# Designing an antibody Fv against ribosomal protein bS18

The target was bacterial small ribosomal subunit protein bS18.

Target sequence: MKEFYPRKKKICQMCAGKSVDYKDVPIITKYINDKGKILPRRMTGACALHQRHIAREVKRARFMGLIPFVK

Starting Fv, numbered sequentially along each chain: VH: QVELVQSGAEVKKPGESLKISCKGSGYTFTDYFVGWVRQAPGKGLEWMGIIDPELSLIRYSPSFQGQVTISADKSISTAYLQWSSLKASDTAMYYCARVTMETISYDLDYWGQGTLVTVSS VL: DIALTQPASVSGSPGQSITISCTGTSSVDLRYAYVSWYQQHPGKAPKLMIYEDSERPSGVSNRFSGSKSGNTASLTISGLQAEDEADYYCSSINSSTLTQVFGGGTKLTVL

In silico complex, binder last:
């Protein structure tokens, strides 16, 4: 077991054409941790623009009741 | 600079209609929700509702559902709060505010200056 | 209905620490919801001071700290200063209605 897990360099999947939509709960939940917080950019690999998009989609999912505010 | 500028104070009579505005600048308006908060004179804050101006999704507090209309015109970066028939009990300060995207809840990071609405005979 | 209960007033002297409580009700259980705190000076718009129970926005003094134990959240102000005299509101989510709510507010007086 390693003491830490250095992140591989990630490319922004959304710049590469991946769609992130609040209605797709399995995809949205990959961007939040077990406390309900959005993962930081180093873990998502998203550029600043697409990280803001992820945040909006997560808030929309919570607005719609598709994911909880706290786990 | 992020700024929310609200329309000016209003003095109205019971039964009149009113639409007040909140214009956002210094940020991409459709990237954030806008919230509305009421504060009656000498009283506390009351959360009224929020709008996603990109999708026109609106959530009202149960206390305000059917009492007011929240809307937005994203082409001019403006949110609105509207009454079809004002009551004296609508006399209050009304704030708009931007919902931050950095938090889990609907936390309000930038606030307008408020619009005082006075409804009296 | 008051969704979050706060004391009506608290007071302290300059340099002291004070704590303002915020207790959930049957409609909002703070064990399962994050709490935010707002400061409002007379005639001014509120300012977000604490979010997610204990986090400070950029530009907020570290004299302000938030905590939560069970169904009660607390705002603590250390090194009390005259400009801290204001109204303080806690806020959280009602997960049944998917709406935000405010507590009744607490007037802090600096003596």
């Amino acid at each position: 077991m390693k003491e830490f897990y250095p992140r591989k360099k990630k490319i922004c999947q959304m710049c590469a054409g991946k769609s992130v939509d609040y209605k797709d709960v399995p995809i949205i939940t990959k961007y939040i941790n077990d406390k309900g917080k959005i993962l930081p950019r180093r873990m998502t690999g998203a550029c600043a623009l697409h990280q803001r998009h992820i945040a909006r989609e997560v808030k929309r999912a919570r607005f719609m009741g598709l994911i909880p505010f706290v786990k | 600079q992020v700024e929310l500028v609200q329309s000016g104070a209003e003095v109205k009579k019971p039964g009149e209609s009113l639409k007040i505005s909140c214009k956002g600048s210094g940020y991409t308006f459709t990237d954030y929700f806008v919230g509305w908060v009421r504060q009656a004179p000498g009283k506390g804050l009351e959360w009224m509702g929020i709008i996603d101006p990109e999708l026109s999704l609106i959530r009202y507090s149960p206390s305000f559902q059917g009492q007011v209309t929240i809307s937005a015109d994203k082409s001019i970066s403006t949110a609105y709060l509207q009454w079809s028939s004002l009551k004296a009990s609508d006399t209050a300060m009304y704030y708009c505010a931007r919902v931050t995207m950095e938090t889990i809840s609907y936390d309000l990071d930038y606030w307008g200056q408020g619009t005082l609405v006075t409804v009296s005979s | 209905d008051i969704a979050l209960t706060q004391p009506a007033s608290v007071s302290g002297s300059p340099g002291q620490s004070i704590t303002i409580s915020c207790t959930g009700t049957s409609s909002v259980d703070l064990r399962y919801a994050y709490v935010s705190w707002y400061q409002q000076h007379p005639g001014k718009a509120p300012k977000l001071m604490i979010y997610e129970d204990s986090e400070r926005p950029s530009g907020v003094s570290n004299r302000f700290s938030g905590s939560k134990s069970g169904n009660t959240a607390s705002l603590t102000i250390s090194g009390l200063q005259a400009e801290d005299e204001a109204d303080y509101y806690c806020s959280s989510i009602n997960s049944s209605t998917l709406t935000q709510v405010f507590g009744g507010g607490t007037k802090l007086t600096v003596l």

Every structure and binding effect described here was predicted by computation, not measured.

## Variant 1

Binding was evaluated for D to E at VH position 52 and Y to D at VL position 32, which together were predicted to help. VH E52 kept the salt bridge to target R60 and also packed against it, plausibly through its longer reach. VL 32 still only grazed target V70. Elsewhere, VH L55 met target Y22, and the VH T100 backbone hydrogen-bonded to target K59. This variant became the incumbent, the basis for subsequent substitutions.

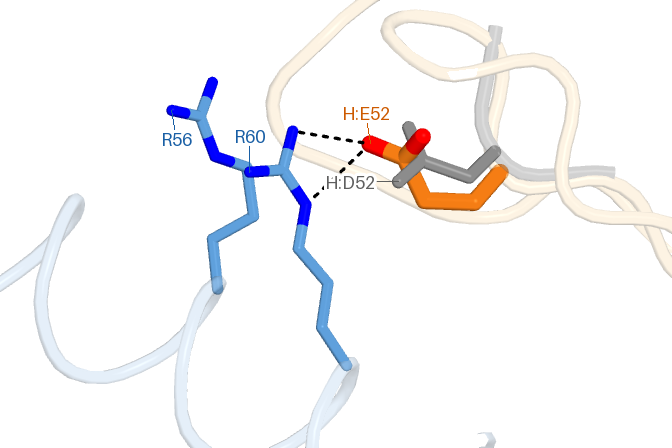
D (gray) to E (orange) at VH position 52, with target R56 and R60 in blue. Throughout, dashed lines are the polar contacts of just the one model drawn; the discussion ignores those that don't recur across predictions.

## Variant 2

The form with VH substitutions D to E at position 31, S to M at 105 and Y to R at 106 was predicted to grip far less tightly. No reliable pose emerged. VH Y106 had rested on target F69, and arginine may have been unwelcome on so basic a surface.

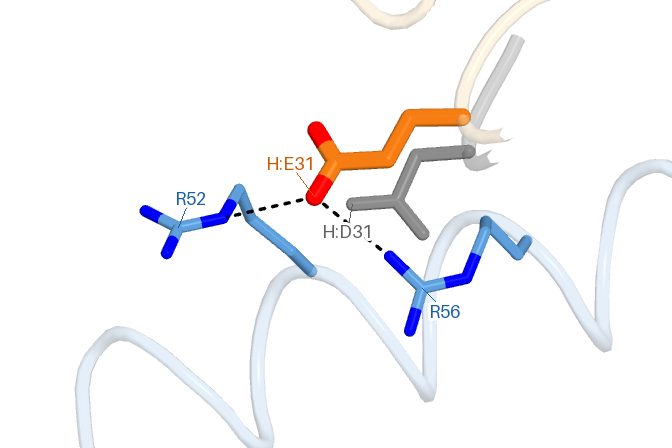
D to E at VH position 31, with target R52 and R56.

## Variant 3

With VH substitutions F to W at position 33, E to D at 52 and I to V at 104, plus L to R at VL position 98, predicted binding went up. VL R98 kept its predecessor's contact with target F69, adding packing on G65 and a hydrogen bond to the F63 backbone. The larger VH W33 covered target R60 as well as K59 and F63. VH D52 retained only its salt bridge, and VH V104 no longer reached target G36. All four substitutions entered the incumbent, their separate contributions unresolved.

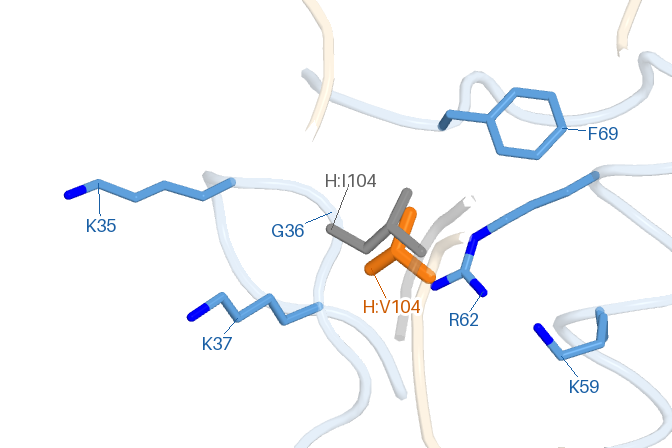
I to V at VH position 104, with target G36, K37, R62 and F69.

## Variant 4

VH substitutions L to S at position 55 and T to E at 103, with R to H at VL position 98, hurt predicted binding greatly. The original residues had engaged target R60, K59 and F63, respectively. Without a dependable pose, the cause remained unclear.

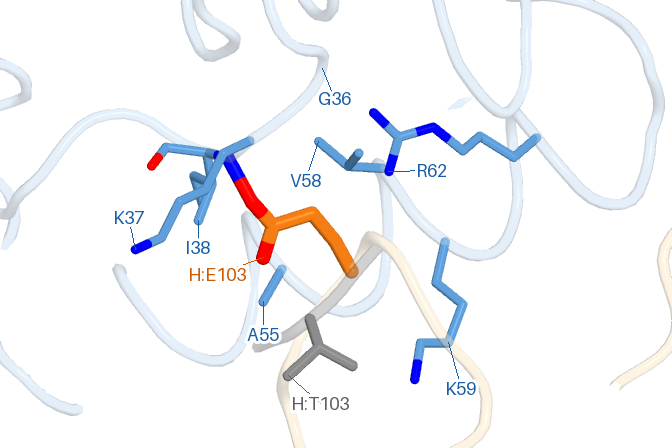
T to E at VH position 103, with target K37, K59 and R62.

## Variant 5

The form with VH substitutions L to I at position 57, E to M at 102 and Y to W at 106, plus D to I at VL position 32, had a much weaker modelled grip. VH W106 spread from target F69 onto K59, R62 and F63, so lost packing offered no explanation. Removing acidic residues may have reduced attraction to this positively charged target.

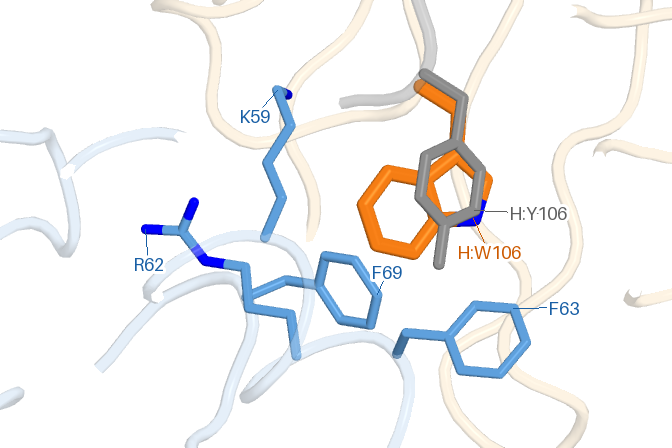
Y to W at VH position 106, with target K59, R62, F63 and F69.

## Variant 6

With VH substitutions R to V at position 59, M to Y at 101 and S to Q at 105, plus E to Y at VL position 55, predicted binding fell sharply. Valine could not replace the hydrogen bond from VH R59 to the target F63 backbone. VH Y101 lay against target R52 and A55, whereas methionine had covered R56 and K59. Either change could have contributed.

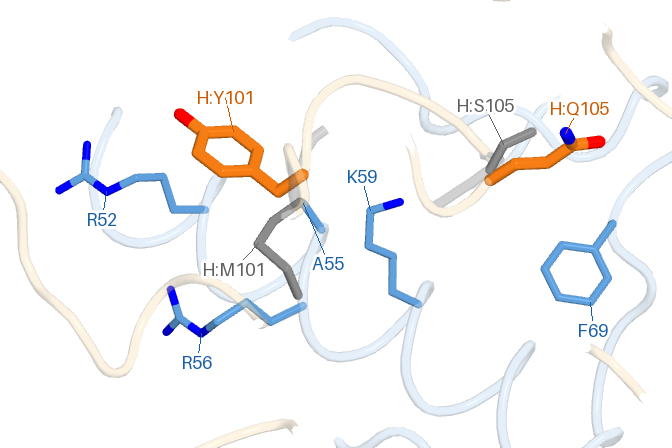
M to Y at VH position 101 and S to Q at 105, with target R52, A55, R56 and K59.

## Variant 7

Binding was evaluated for VH substitutions E to D at position 54 and S to Q at 105, with VL substitutions E to D at 55 and R to L at 98, which were predicted to hurt severely. VH D54 preserved the salt bridge to target R60, and VL D55 gained one to target K37. However, VL L98 lost arginine's hold on target F63 and G65, a plausible cost.

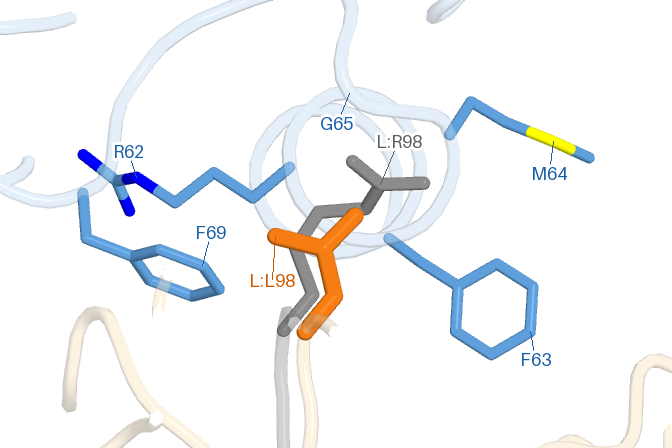
R to L at VL position 98, with target F63, G65 and F69.

## Variant 8

The form with S to Q at VH position 105 and E to D at VL position 55 was predicted to grip less tightly. The contacts did not explain this: VH Q105 kept the backbone hydrogen bond to target K59, and VL D55 gained a salt bridge to target K37. The loss was milder than in variant 7, suggesting that its other two substitutions had together added harm.

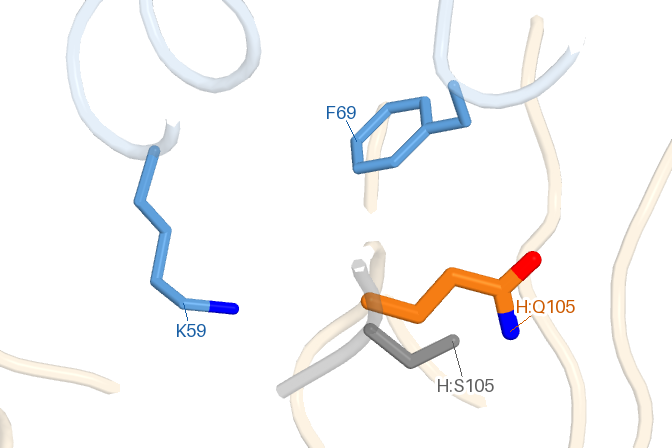
S to Q at VH position 105, with target K59 and F69.

## Variant 9

With VH substitutions M to D at position 101 and E to V at 102, plus I to L at VL position 93, computed binding dropped steeply. VH D101 packed only on target A55, abandoning R56 and K59, and VH V102 made no lasting contact. VL L93 stayed on target F69. Methionine probably suited the long hydrocarbon stems of arginine and lysine better than a short acid did.

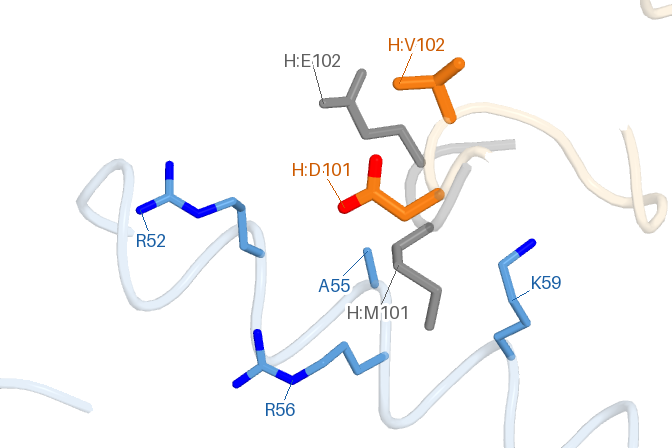
M to D at VH position 101 and E to V at 102, with target A55, R56 and K59.

## Variant 10

VH substitutions W to F at position 33, E to L at 54, L to F at 57 and Y to F at 106 hurt predicted binding. The phenylalanines maintained or extended the earlier packing. VH L54, however, could not form glutamate's salt bridge to target R60, which perhaps accounted for the decline.

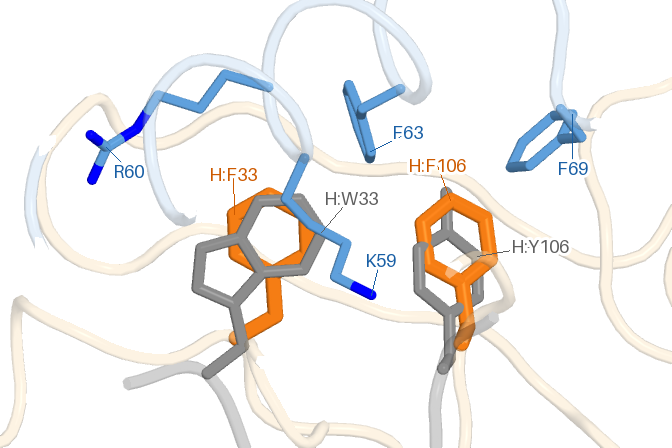
W to F at VH position 33 and Y to F at 106, with target K59, R60, F63 and F69.

## Variant 11

The form with L to Y at VH position 57, plus VL substitutions Y to A at 34 and S to I at 95, had a far weaker predicted grip. VH Y57 gained a hydrogen bond to target Y22, and VL 95 still lacked steady contact. VL A34 lost tyrosine's hydrogen bond to the target K35 backbone and its packing on K37 and V70, possibly outweighing that gain.

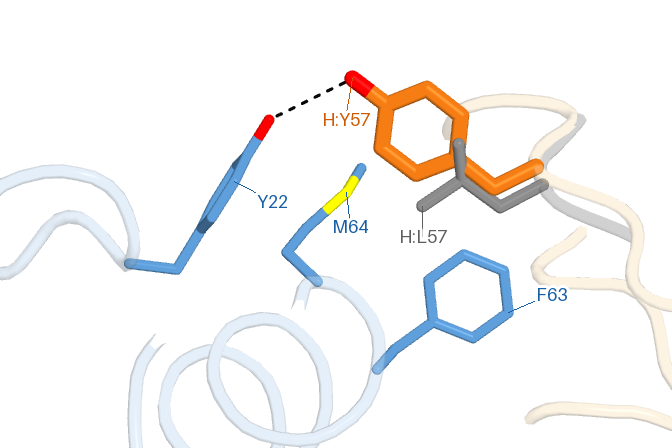
L to Y at VH position 57, with target Y22, F63 and M64.

## Variant 12

With VH substitutions W to Y at position 33 and L to Y at 57, predicted binding went far down. VH Y57 still packed on target F63 and M64. VH Y33 retained target F63 but lost K59 and R60, suggesting that tryptophan's broad coverage mattered.

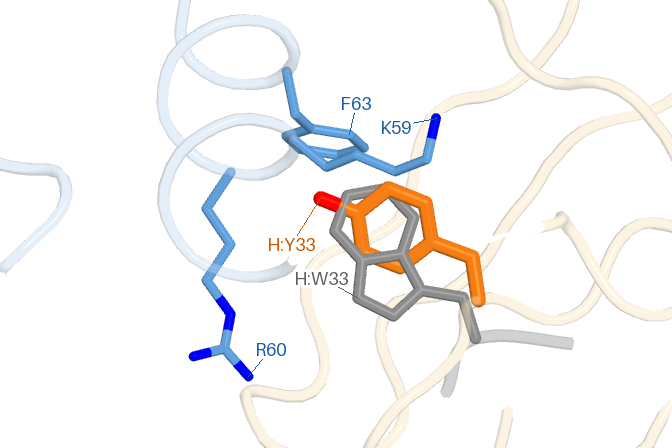
W to Y at VH position 33, with target K59, R60 and F63.

## Variant 13

Binding was evaluated for VH substitutions T to N at position 100 and S to Q at 105, with A to V at VL position 33, which were predicted to help. Both VH positions kept their backbone hydrogen bonds to target K59, and VL 33 still brushed target V70. The benefit may have been indirect: VH Y106 gained packing on target K59, and VL E55 a salt bridge to target K37. VH Q105 had also appeared in losing variants, so it could not simply take the credit. This variant became the incumbent.

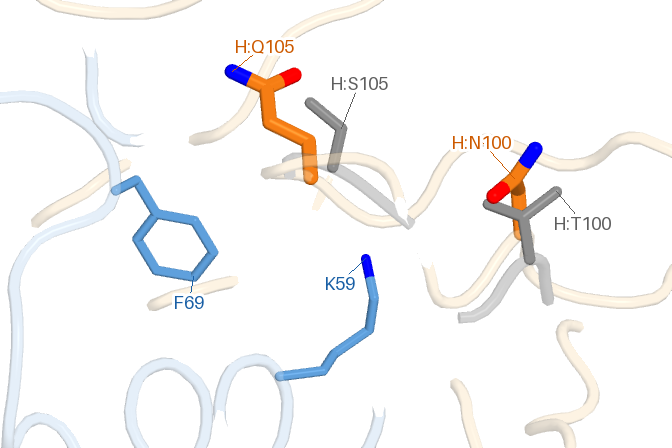
S to Q at VH position 105 and T to N at 100, with target K59 and F69.

## Variant 14

The form with VH substitutions I to M at position 58 and R to F at 59, plus VL substitutions I to L at 93 and R to Y at 98, was predicted to grip far less tightly. Both replaced arginines had hydrogen-bonded to the target F63 backbone, but the new pose was too uncertain to establish a cause.

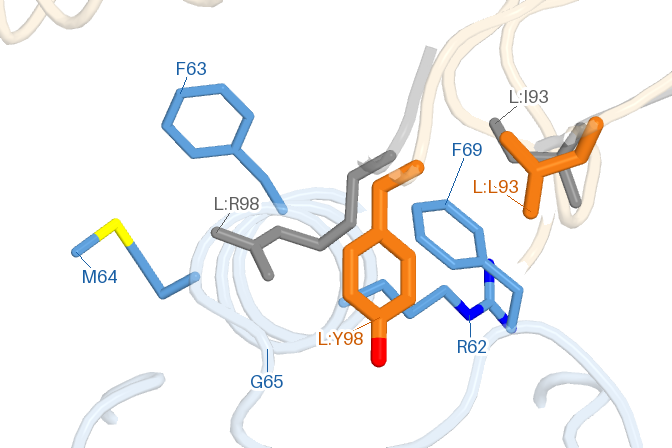
R to Y at VL position 98 and I to L at 93, with target F63, G65 and F69.

## Variant 15

With W to F at VH position 33 and R to L at VL position 98, modelled binding fell sharply. VH F33 touched the same residues as tryptophan. VL L98 again lost the hydrogen bond to target F63 and packing on G65, making it the likelier cause.

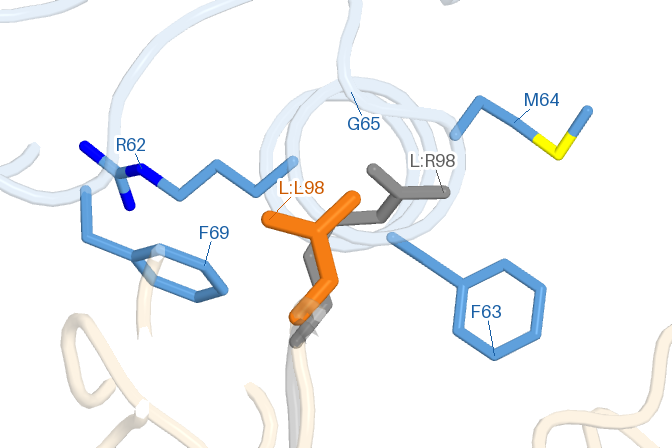
R to L at VL position 98, with target F63, G65 and F69.

## Variant 16

VH substitutions E to D at position 54, V to Y at 99 and E to V at 102, with D to L at VL position 32, hurt predicted binding greatly. VH D54 kept the salt bridge to target R60, but VH Y99 and VH Y106 no longer packed on target K59. Excess bulk at VH 99 or reduced negative charge might have been responsible.

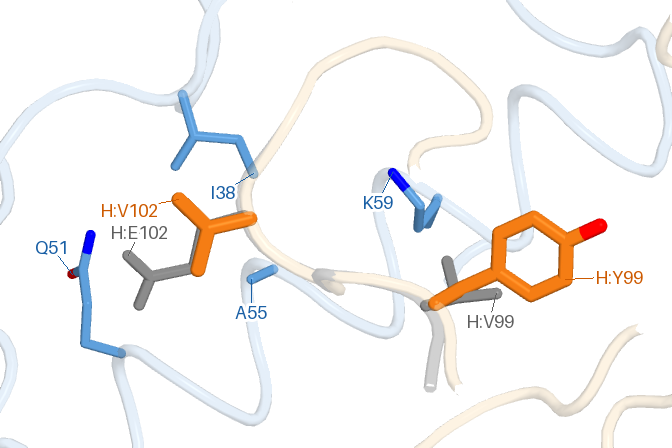
E to V at VH position 102 and V to Y at 99, with target I38, A55 and K59.

## What the target wanted

Variant 13 was the best design, with far better predicted binding than the start. It carried forward W33, N100, V104 and Q105 in VH, and D32, V33 and R98 in VL.

Final sequence: VH: QVELVQSGAEVKKPGESLKISCKGSGYTFTDYWVGWVRQAPGKGLEWMGIIDPELSLIRYSPSFQGQVTISADKSISTAYLQWSSLKASDTAMYYCARVNMETVQYDLDYWGQGTLVTVSS VL: DIALTQPASVSGSPGQSITISCTGTSSVDLRDVYVSWYQQHPGKAPKLMIYEDSERPSGVSNRFSGSKSGNTASLTISGLQAEDEADYYCSSINSSTRTQVFGGGTKLTVL

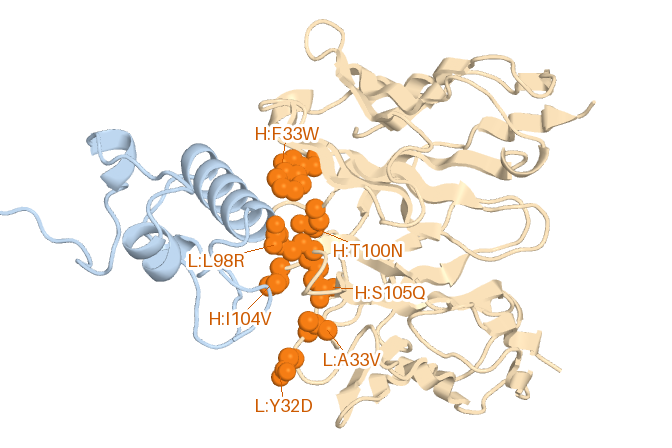
The final complex, with the target pale blue, the binder pale orange and side chains differing from the start as orange spheres.

Because substitutions came in groups, individual preferences remained inferences. Along the target's basic helix, the predictions favored acids at VH 31, 52 and 54 for salt bridges to target R56 and R60. They also favored nonpolar packing on that helix from broad VH W33, small VH V99 and flexible VH M101, while the backbone at VH 100, 103 and 105 held target K59.

Around target F63 and F69, they favored hydrophobic or aromatic residues at VH 50, 57, 104 and 106 and VL 93, with arginines at VH 59 and VL 98 bonding to the target backbone. Near target K37, they favored tyrosine at VL 34 and glutamates at VL 52 and 55.

The predictions argued against removing those arginines, trading acids for hydrophobic residues, truncating VL Y34 or giving up packing on target K59, even when contacts were gained elsewhere.